A nanobody against a DUF3892 domain-containing protein

The surface covered by this nanobody ran from a helix across a stretch of beta strand and into the neighbouring loops. It belonged to a DUF3892 domain-containing protein from Sphingobacteriaceae, and the sequence here may be just one domain of that protein. All structures and effects on binding were inferred by computation, and none was observed at the bench.

Target: MASYQVFCITKPNANSSHEHITHIGYHDDRTKVIIPVKAAIRRIDANPSEFYVQVEKEKVFVTVVRIDDRDPYIKTIPDSTKRDNLLSLEQC

Starting nanobody: DVQLVESGGGLVQPGGSLRLSCAASESNFSSNPMAWYRQGPGEQRELVAVIGLTGGAAYADSVKGRFTISRDNAKNMVYLLMSNLRPEDTAVYYCNRAEGSPWGQGTQVTVSS

Structure prediction before any mutation:
Amino acid sequence: MASYQVFCITKPNANSSHEHITHIGYHDDRTKVIIPVKAAIRRIDANPSEFYVQVEKEKVFVTVVRIDDRDPYIKTIPDSTKRDNLLSLEQC
Amino acid sequence: DVQLVESGGGLVQPGGSLRLSCAASESNFSSNPMAWYRQGPGEQRELVAVIGLTGGAAYADSVKGRFTISRDNAKNMVYLLMSNLRPEDTAVYYCNRAEGSPWGQGTQVTVSS
């Protein structure tokens, strides 16, 4: 199954948390594609390996968090690096 | 907070099978991607398998073809069917939302001849 590497995100400002990510960017066969977070969520719900962040030699999947009082948002699955792999990406 | 109860672990010979179960409390776990993790002695917790709400599953390379994750949303249950077990599969297995936290007690799987 194909997986896409996320290389950039859009958020209102540098200090914004995961809950404020509005878009993600990835390459589809050398073409830069930017999609709204809601579209990314629908694709992750269907295929949990759809998007990843590359951390050195590891692929860390992007997943969805749903908590009753909040809109769904995305973040990386916990890994051994313990770094914020998604929030540290360049702005799209 | 969210309650997770893992069960189904045990001692099994190499090549054997086990089915792990995860009972999630009445929270948003049934509306989230769910995952199985494992932690071997002196090792960090690692992702084993993840299952989406409406679609497919994904697996760590070390377990592809041997393990199957599934869910029963009506019962708020997540399962891990483990086949062709190897000594390196020995670990405490945990279920959780794919983003992790909080963690349950886990269930011990020991694969030894």

Residues were numbered sequentially along each chain, with no antibody scheme. The target offered D45 on the helix, followed by P48 in a loop, where the binder's CDR2 rested. Next came a largely nonpolar strand surface of F61, T63, V64 and V65, with I77 nearby, shared among the CDRs and the framework. At one edge, the charged R66 and D68 met CDR1. Each mutant was compared with the reference, meaning the best design so far, which at first was the starting nanobody.

Mutant 1. Three CDR2 swaps came together: G to R at position 52, G to L at position 55 and G to N at position 56. These glycines had only grazed the target around D45, A46 and P48. The mutant ranked far worse and could not be placed reliably on the target. Three new side chains may have crowded the helix or distorted the loop, but no single swap could be blamed.

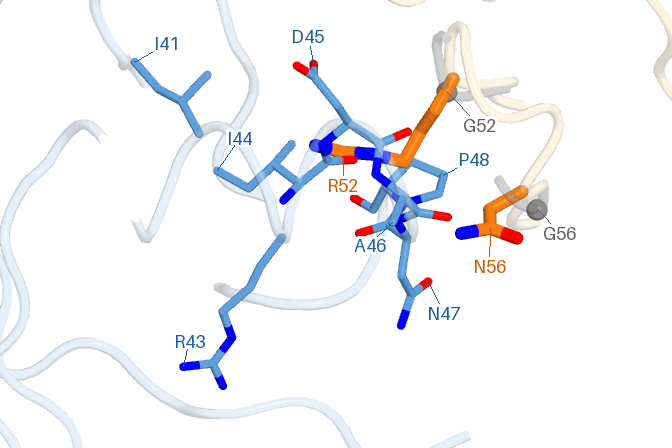
G to R at position 52 and G to N at position 56, overlaid on the reference pose near target D45, A46 and P48, with old side chains gray, new ones orange and target residues blue. Throughout, dashed lines are the polar contacts of just the one model drawn; the text counts only contacts that most of the models share.

Mutant 2. The swap was N to K at position 28 in CDR1, where the asparagine had lain against target D68 and hydrogen-bonded to it. The ranking stayed about level, and the reference was kept. The lysine only brushed D68 despite their opposite charges, suggesting that the original hydrogen bond had contributed little.

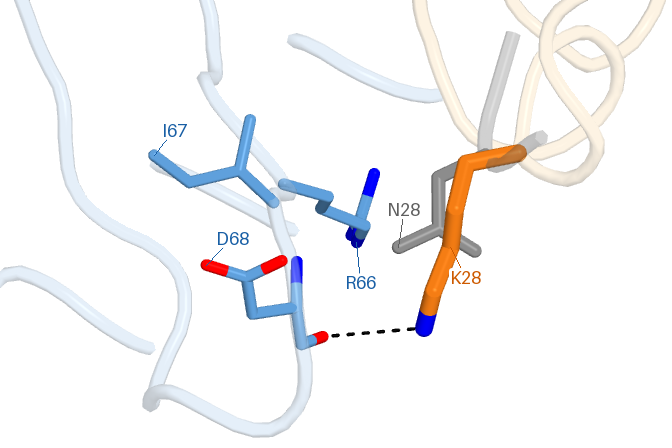
N to K at position 28, beside target R66, I67 and D68.

Mutant 3. This combined S to D at position 31 and N to R at position 32, in CDR1, with G to W at position 55. Binder S31 and N32 had both hydrogen-bonded to target R66, while G55 had skimmed D45. The predicted loss was large, and no dependable pose emerged. Charge repulsion at R66 or a tryptophan crowding the helix could have contributed, though the effects were inseparable.

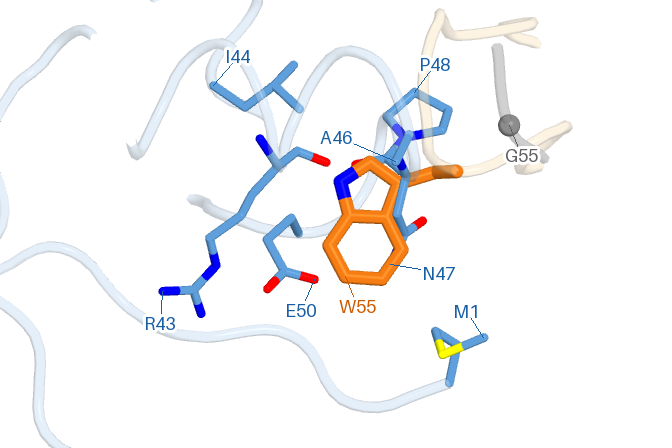
G to W at position 55, overlaid on the reference pose near target I44, A46 and N47.

Mutant 4. The swaps were N to Y at position 32 and, in CDR3, A to V at position 98 and E to D at position 99. The old residues had touched target R66, T63 with I77, and V65, respectively. The mutant scored far below the reference. Its placement was uncertain, so contacts could not show which swap mattered.

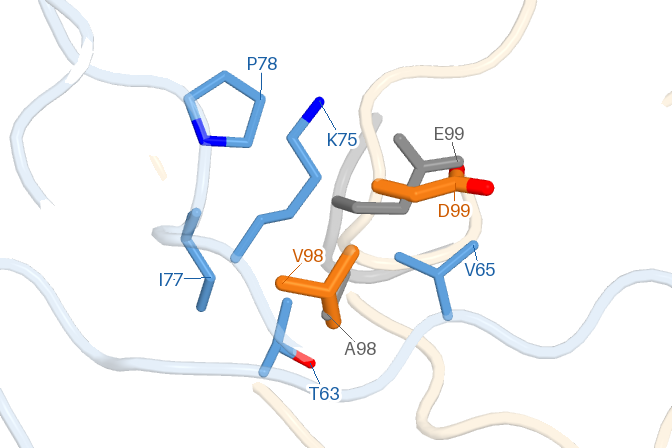
A to V at position 98 and E to D at position 99, overlaid on the reference pose by target T63, V65 and I77.

Mutant 5. Here A to V at position 98 stood alone, replacing the methyl group that had nestled against target T63 and I77. It was predicted to weaken binding greatly, leaving no trustworthy pose. The space probably could not take a branched side chain, and this swap could by itself have accounted for the previous result.

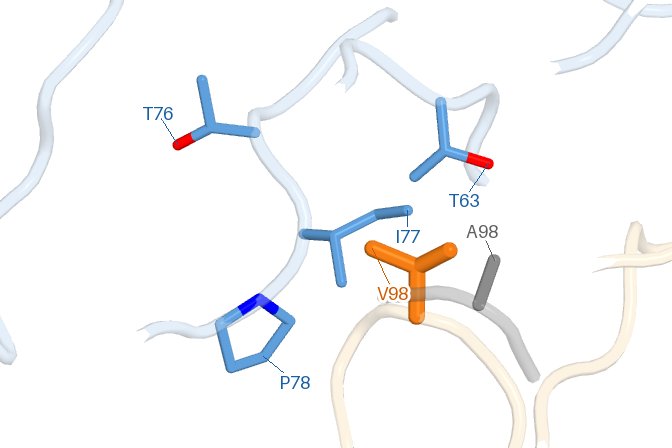
A to V at position 98, near target T63, I77 and P78.

Mutant 6. The swap was G to L at position 56, where the CDR2 glycine had lightly touched target A46 and P48. The mutant ranked worse. With its position on the target unresolved, the cause stayed open, though leucine may have fitted poorly in this version of the loop.

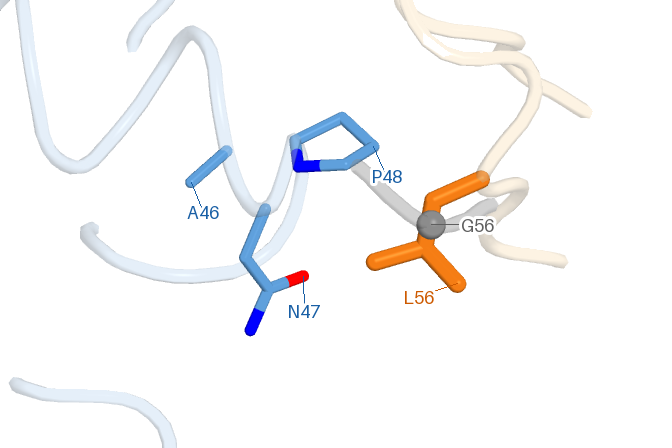
G to L at position 56, facing target A46, N47 and P48.

Mutant 7. A to G at position 98 removed the side chain that had met target T63 and I77. The result was a large predicted loss, without a settled pose. Since valine had also fared badly, alanine seemed to be the size that fitted, with glycine perhaps leaving a gap or loosening CDR3.

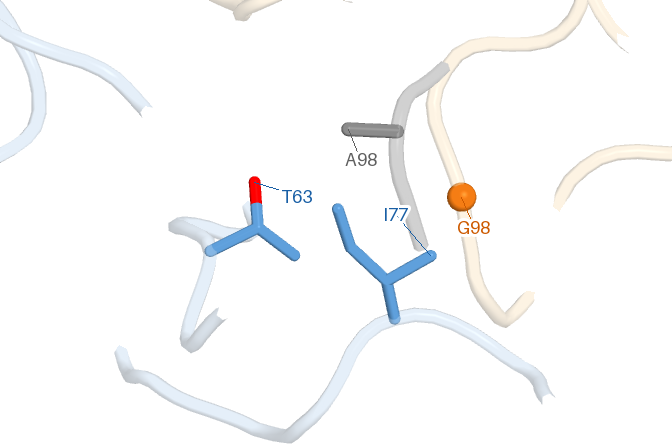
A to G at position 98, overlaid on the reference pose by target T63 and I77.

Mutant 8. The swap was P to R at position 33, at the end of CDR1, where proline had rested on target V64. This scored far below the reference, and the complex could not be modelled with confidence. A long, charged side chain was probably ill suited to the nonpolar surface around V64.

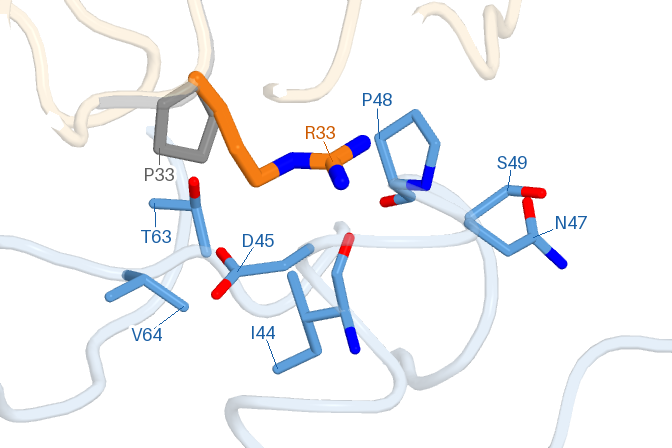
P to R at position 33, overlaid on the reference pose near target I44, D45 and V64.

Mutant 9. I to V at position 51 shortened a CDR2 residue that had made only glancing contact with target P48. Predicted binding was essentially unchanged, and the reference stayed. The valine had no consistent contact with the target, as might be expected at a position that usually faces the nanobody's own core.

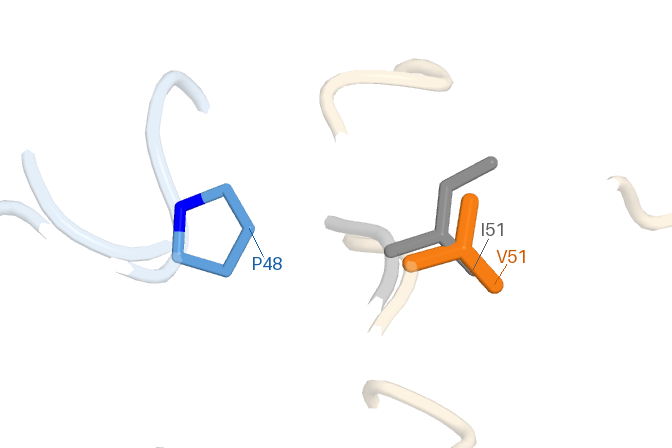
I to V at position 51, near target P48.

Mutant 10. V to G at position 50 removed a CDR2 side chain that had leaned on both P48 and F61 of the target. The mutant ranked far worse and had no reliable placement. The likely reason was the loss of nonpolar contact with those two rings, which glycine could not supply.

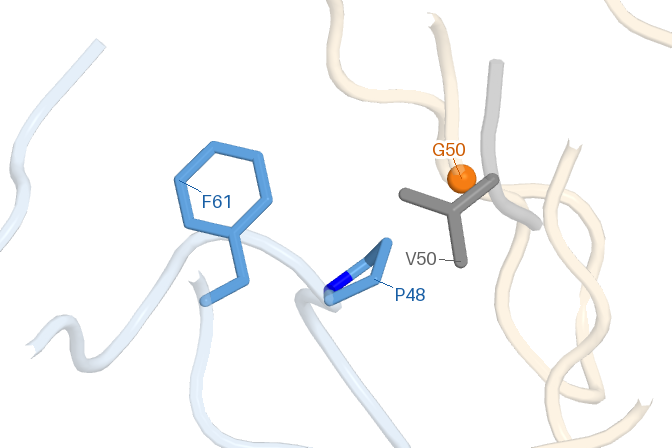
V to G at position 50, beside target P48 and F61.

Mutant 11. G to A at position 55 added a methyl group where the binder had just skimmed target D45. It brought a predicted loss and an uncertain pose. With so little direct contact, the cause may have been the backbone, since glycine permits turns that other residues find strained.

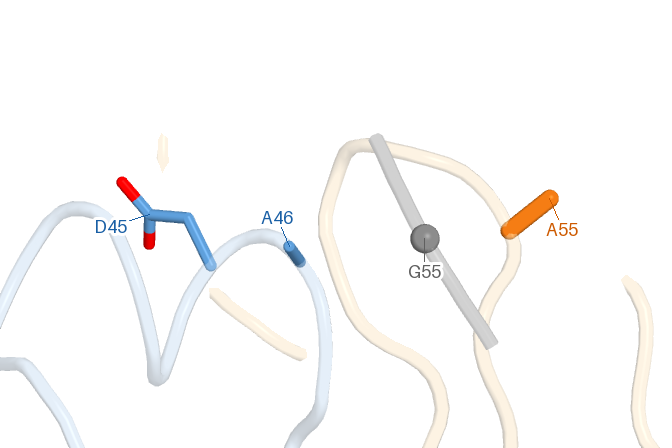
G to A at position 55, overlaid on the reference pose by target D45 and A46.

Mutant 12. The swap was N to D at position 32. The asparagine had pressed against target R66 and hydrogen-bonded to its backbone. The mutant scored far below the reference, with no convincing pose. Aspartate has the same shape but lacks the amide donor, and its charge may have been unwelcome so close to the target's backbone.

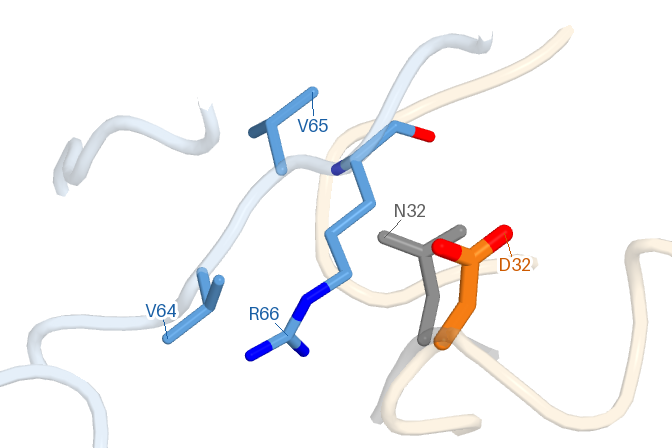
N to D at position 32, overlaid on the reference pose near target V64, V65 and R66.

Mutant 13. E to A at position 99 trimmed the CDR3 glutamate that had lain against target V65. The mutant ranked better and became the reference. The alanine touched target K75, binder S31 added contact with R66, and framework Y37 shifted from target I77 to P78, while binder A98 lost I77. Removing a charge from beside nonpolar V65 may have let the binder settle more comfortably.

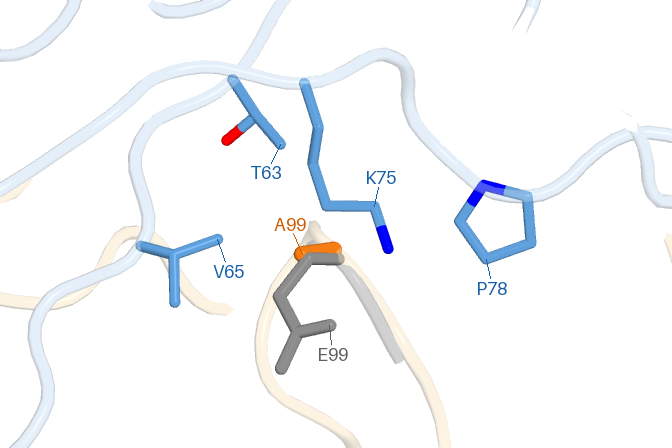
E to A at position 99, among target T63, V65, K75 and P78.

Mutant 14. This carried S to R at position 27 in CDR1, plus G to P at position 52 and A to L at position 57 in CDR2. The serine had brushed target R66 and D68, the glycine D45 and P48, and the alanine P48. A large predicted loss followed, and the pose was undetermined. Proline may have bent CDR2 away from the helix, but it was not tested alone.

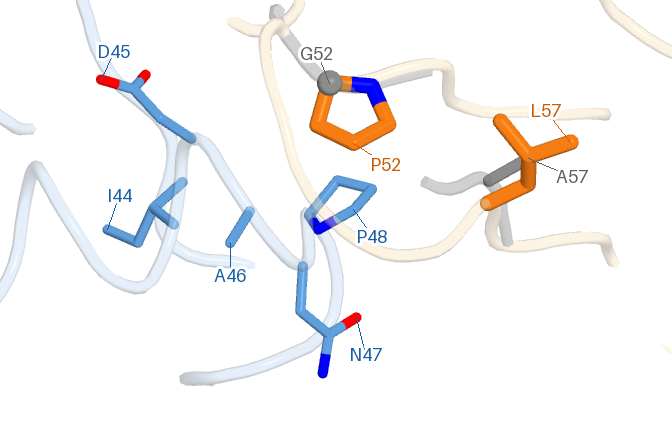
G to P at position 52 and A to L at position 57, overlaid on the reference pose near target D45 and P48.

Mutant 15. The swaps were S to K at position 31, P to I at position 33 and G to I at position 56. The serine had held target R66, the proline had touched V64, and the glycine had grazed A46 and P48. The mutant scored above the reference and replaced it, so all three swaps joined A99. Binder K31 kept the backbone hydrogen bond to R66, I33 reached I44 and D45 as well as V64, and I56 lay against N47 and P48. Binder N32 lost its hold on R66, and T54 its hydrogen bond to D45. Broader nonpolar contact plausibly outweighed those losses, though no swap could be credited individually.

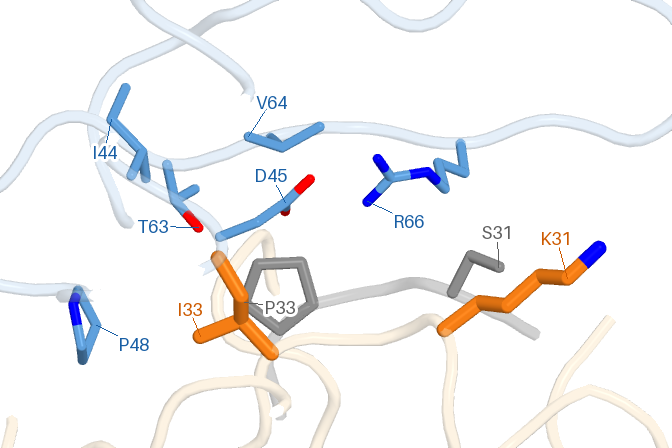
S to K at position 31 and P to I at position 33, near target I44, D45, V64 and R66.

Mutant 16. This combined I to L at position 33, I to G at position 56 and A to D at position 99. Binder I33 had touched target I44, D45 and V64, and I56 had covered N47 and P48. A99 now sat only lightly against V65, K75 and their neighbours. The mutant ranked worse. The leucine traded V64 for P48, the glycine gave up close contact, and the aspartate met V65 and made a backbone hydrogen bond with K75. Binder V50 lost F61, and Y37 moved from P78 to I77. Thinner nonpolar contact and the restored charge were both plausible causes.

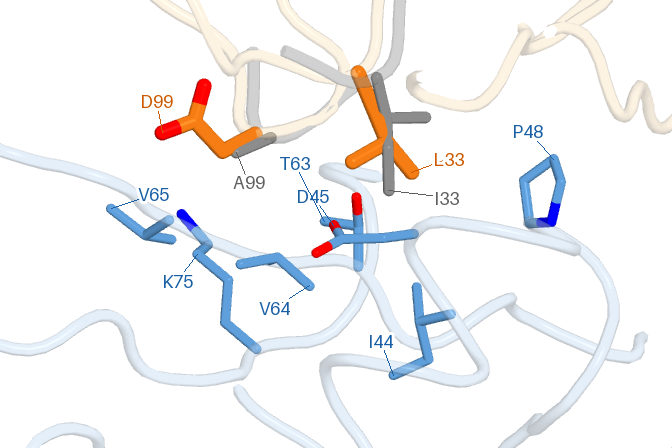
I to L at position 33 and A to D at position 99, near target I44, P48, V64, V65 and K75.

Mutant 17. A to L at position 99 enlarged the residue that had been skimming the target from T63 to V65 and at K75 and P78. It was predicted to weaken binding. The leucine made fuller contact with T63, V65, K75 and P78, but binder Y37 lost P78. The extra bulk may have propped the surfaces apart, so being uncharged seemed insufficient here.

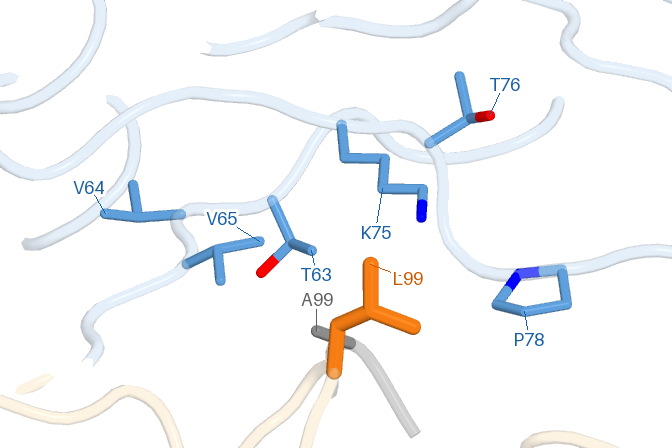
A to L at position 99, among target T63, V65, K75 and P78.

Mutant 18. The swaps were I to L at position 33, A to V at position 98 and A to D at position 99. The isoleucine had spanned target I44, D45 and V64, A98 had rested on T63, and A99 had brushed the strands. The mutant scored far below the reference. The valine touched T63 and I77 and the aspartate V65, but the leucine's contacts were faint and binder V50 lost F61. Valine may have wedged the interface open, consistent with its large loss when tested alone.

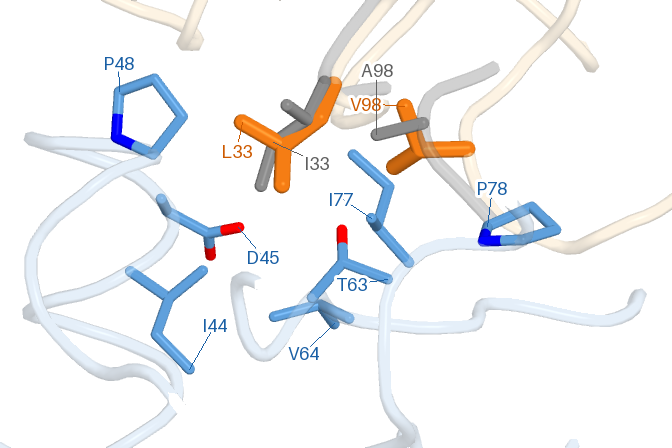
I to L at position 33 and A to V at position 98, near target I44, T63, V64 and I77.

Mutant 19. The swap was G to E at position 100 in CDR3, where glycine had only brushed target P78. The outcome was a predicted loss. The glutamate formed a salt bridge with target K75, while binder Y37 gained contact with I77 and A99 with V65. These contacts did not explain the loss, although giving up glycine's flexibility may have played a part.

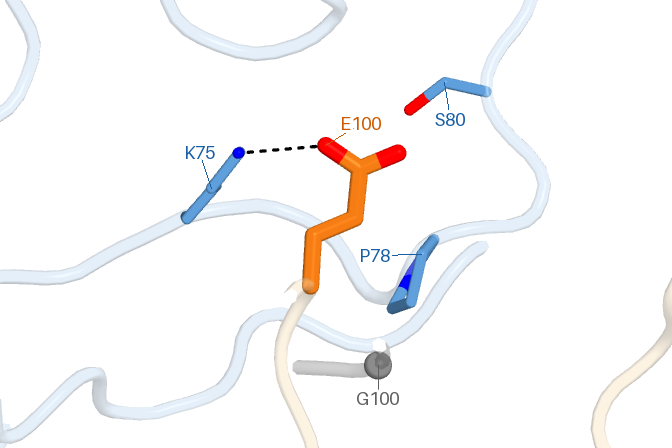
G to E at position 100, near target K75, P78 and S80.

The best design overall was mutant 15, carrying K31, I33, I56 and A99. It ranked far better than the start, and its predicted interface was moderately confident.

Final nanobody: DVQLVESGGGLVQPGGSLRLSCAASESNFSKNIMAWYRQGPGEQRELVAVIGLTGIAAYADSVKGRFTISRDNAKNMVYLLMSNLRPEDTAVYYCNRAAGSPWGQGTQVTVSS

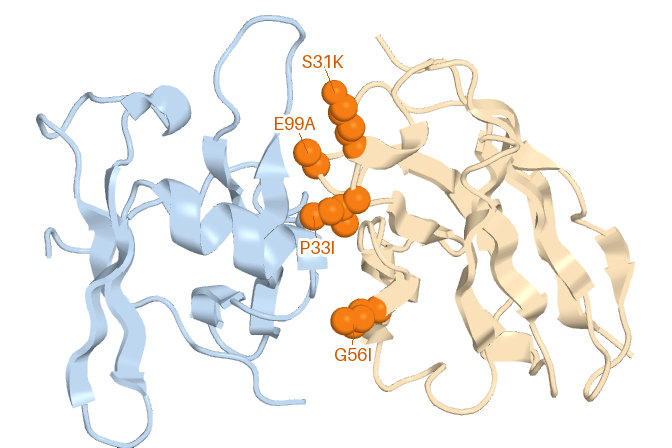
The final complex, with the target pale blue, the binder pale orange and side chains that differ from the start as orange spheres.

The predictions favored a close, mostly nonpolar fit to this target. Binder V50 covered target P48 and F61, with L47 and A58 also against F61 and framework Y37 and W103 against P78. Backbone hydrogen bonds held the edges, from binder L53 to D45 and from K31 to R66. Isoleucines at binder positions 33 and 56 extended the contact across I44, V64 and P48, although their support came from combined swaps. In CDR3, the preference was for small side chains: alanine at 98 against target T63, alanine at 99 and glycine at 100. CDR2 did best with glycine at 55, while positions 28 and 51 tolerated the swaps tried.

The predictions argued against arginine at binder position 33, aspartate at 32, leucine at 56, removing the side chain at 50 or 98, and adding bulk at 98 or 99. Acidic residues at 99 and 100 were also disfavored, even when one formed a salt bridge with target K75.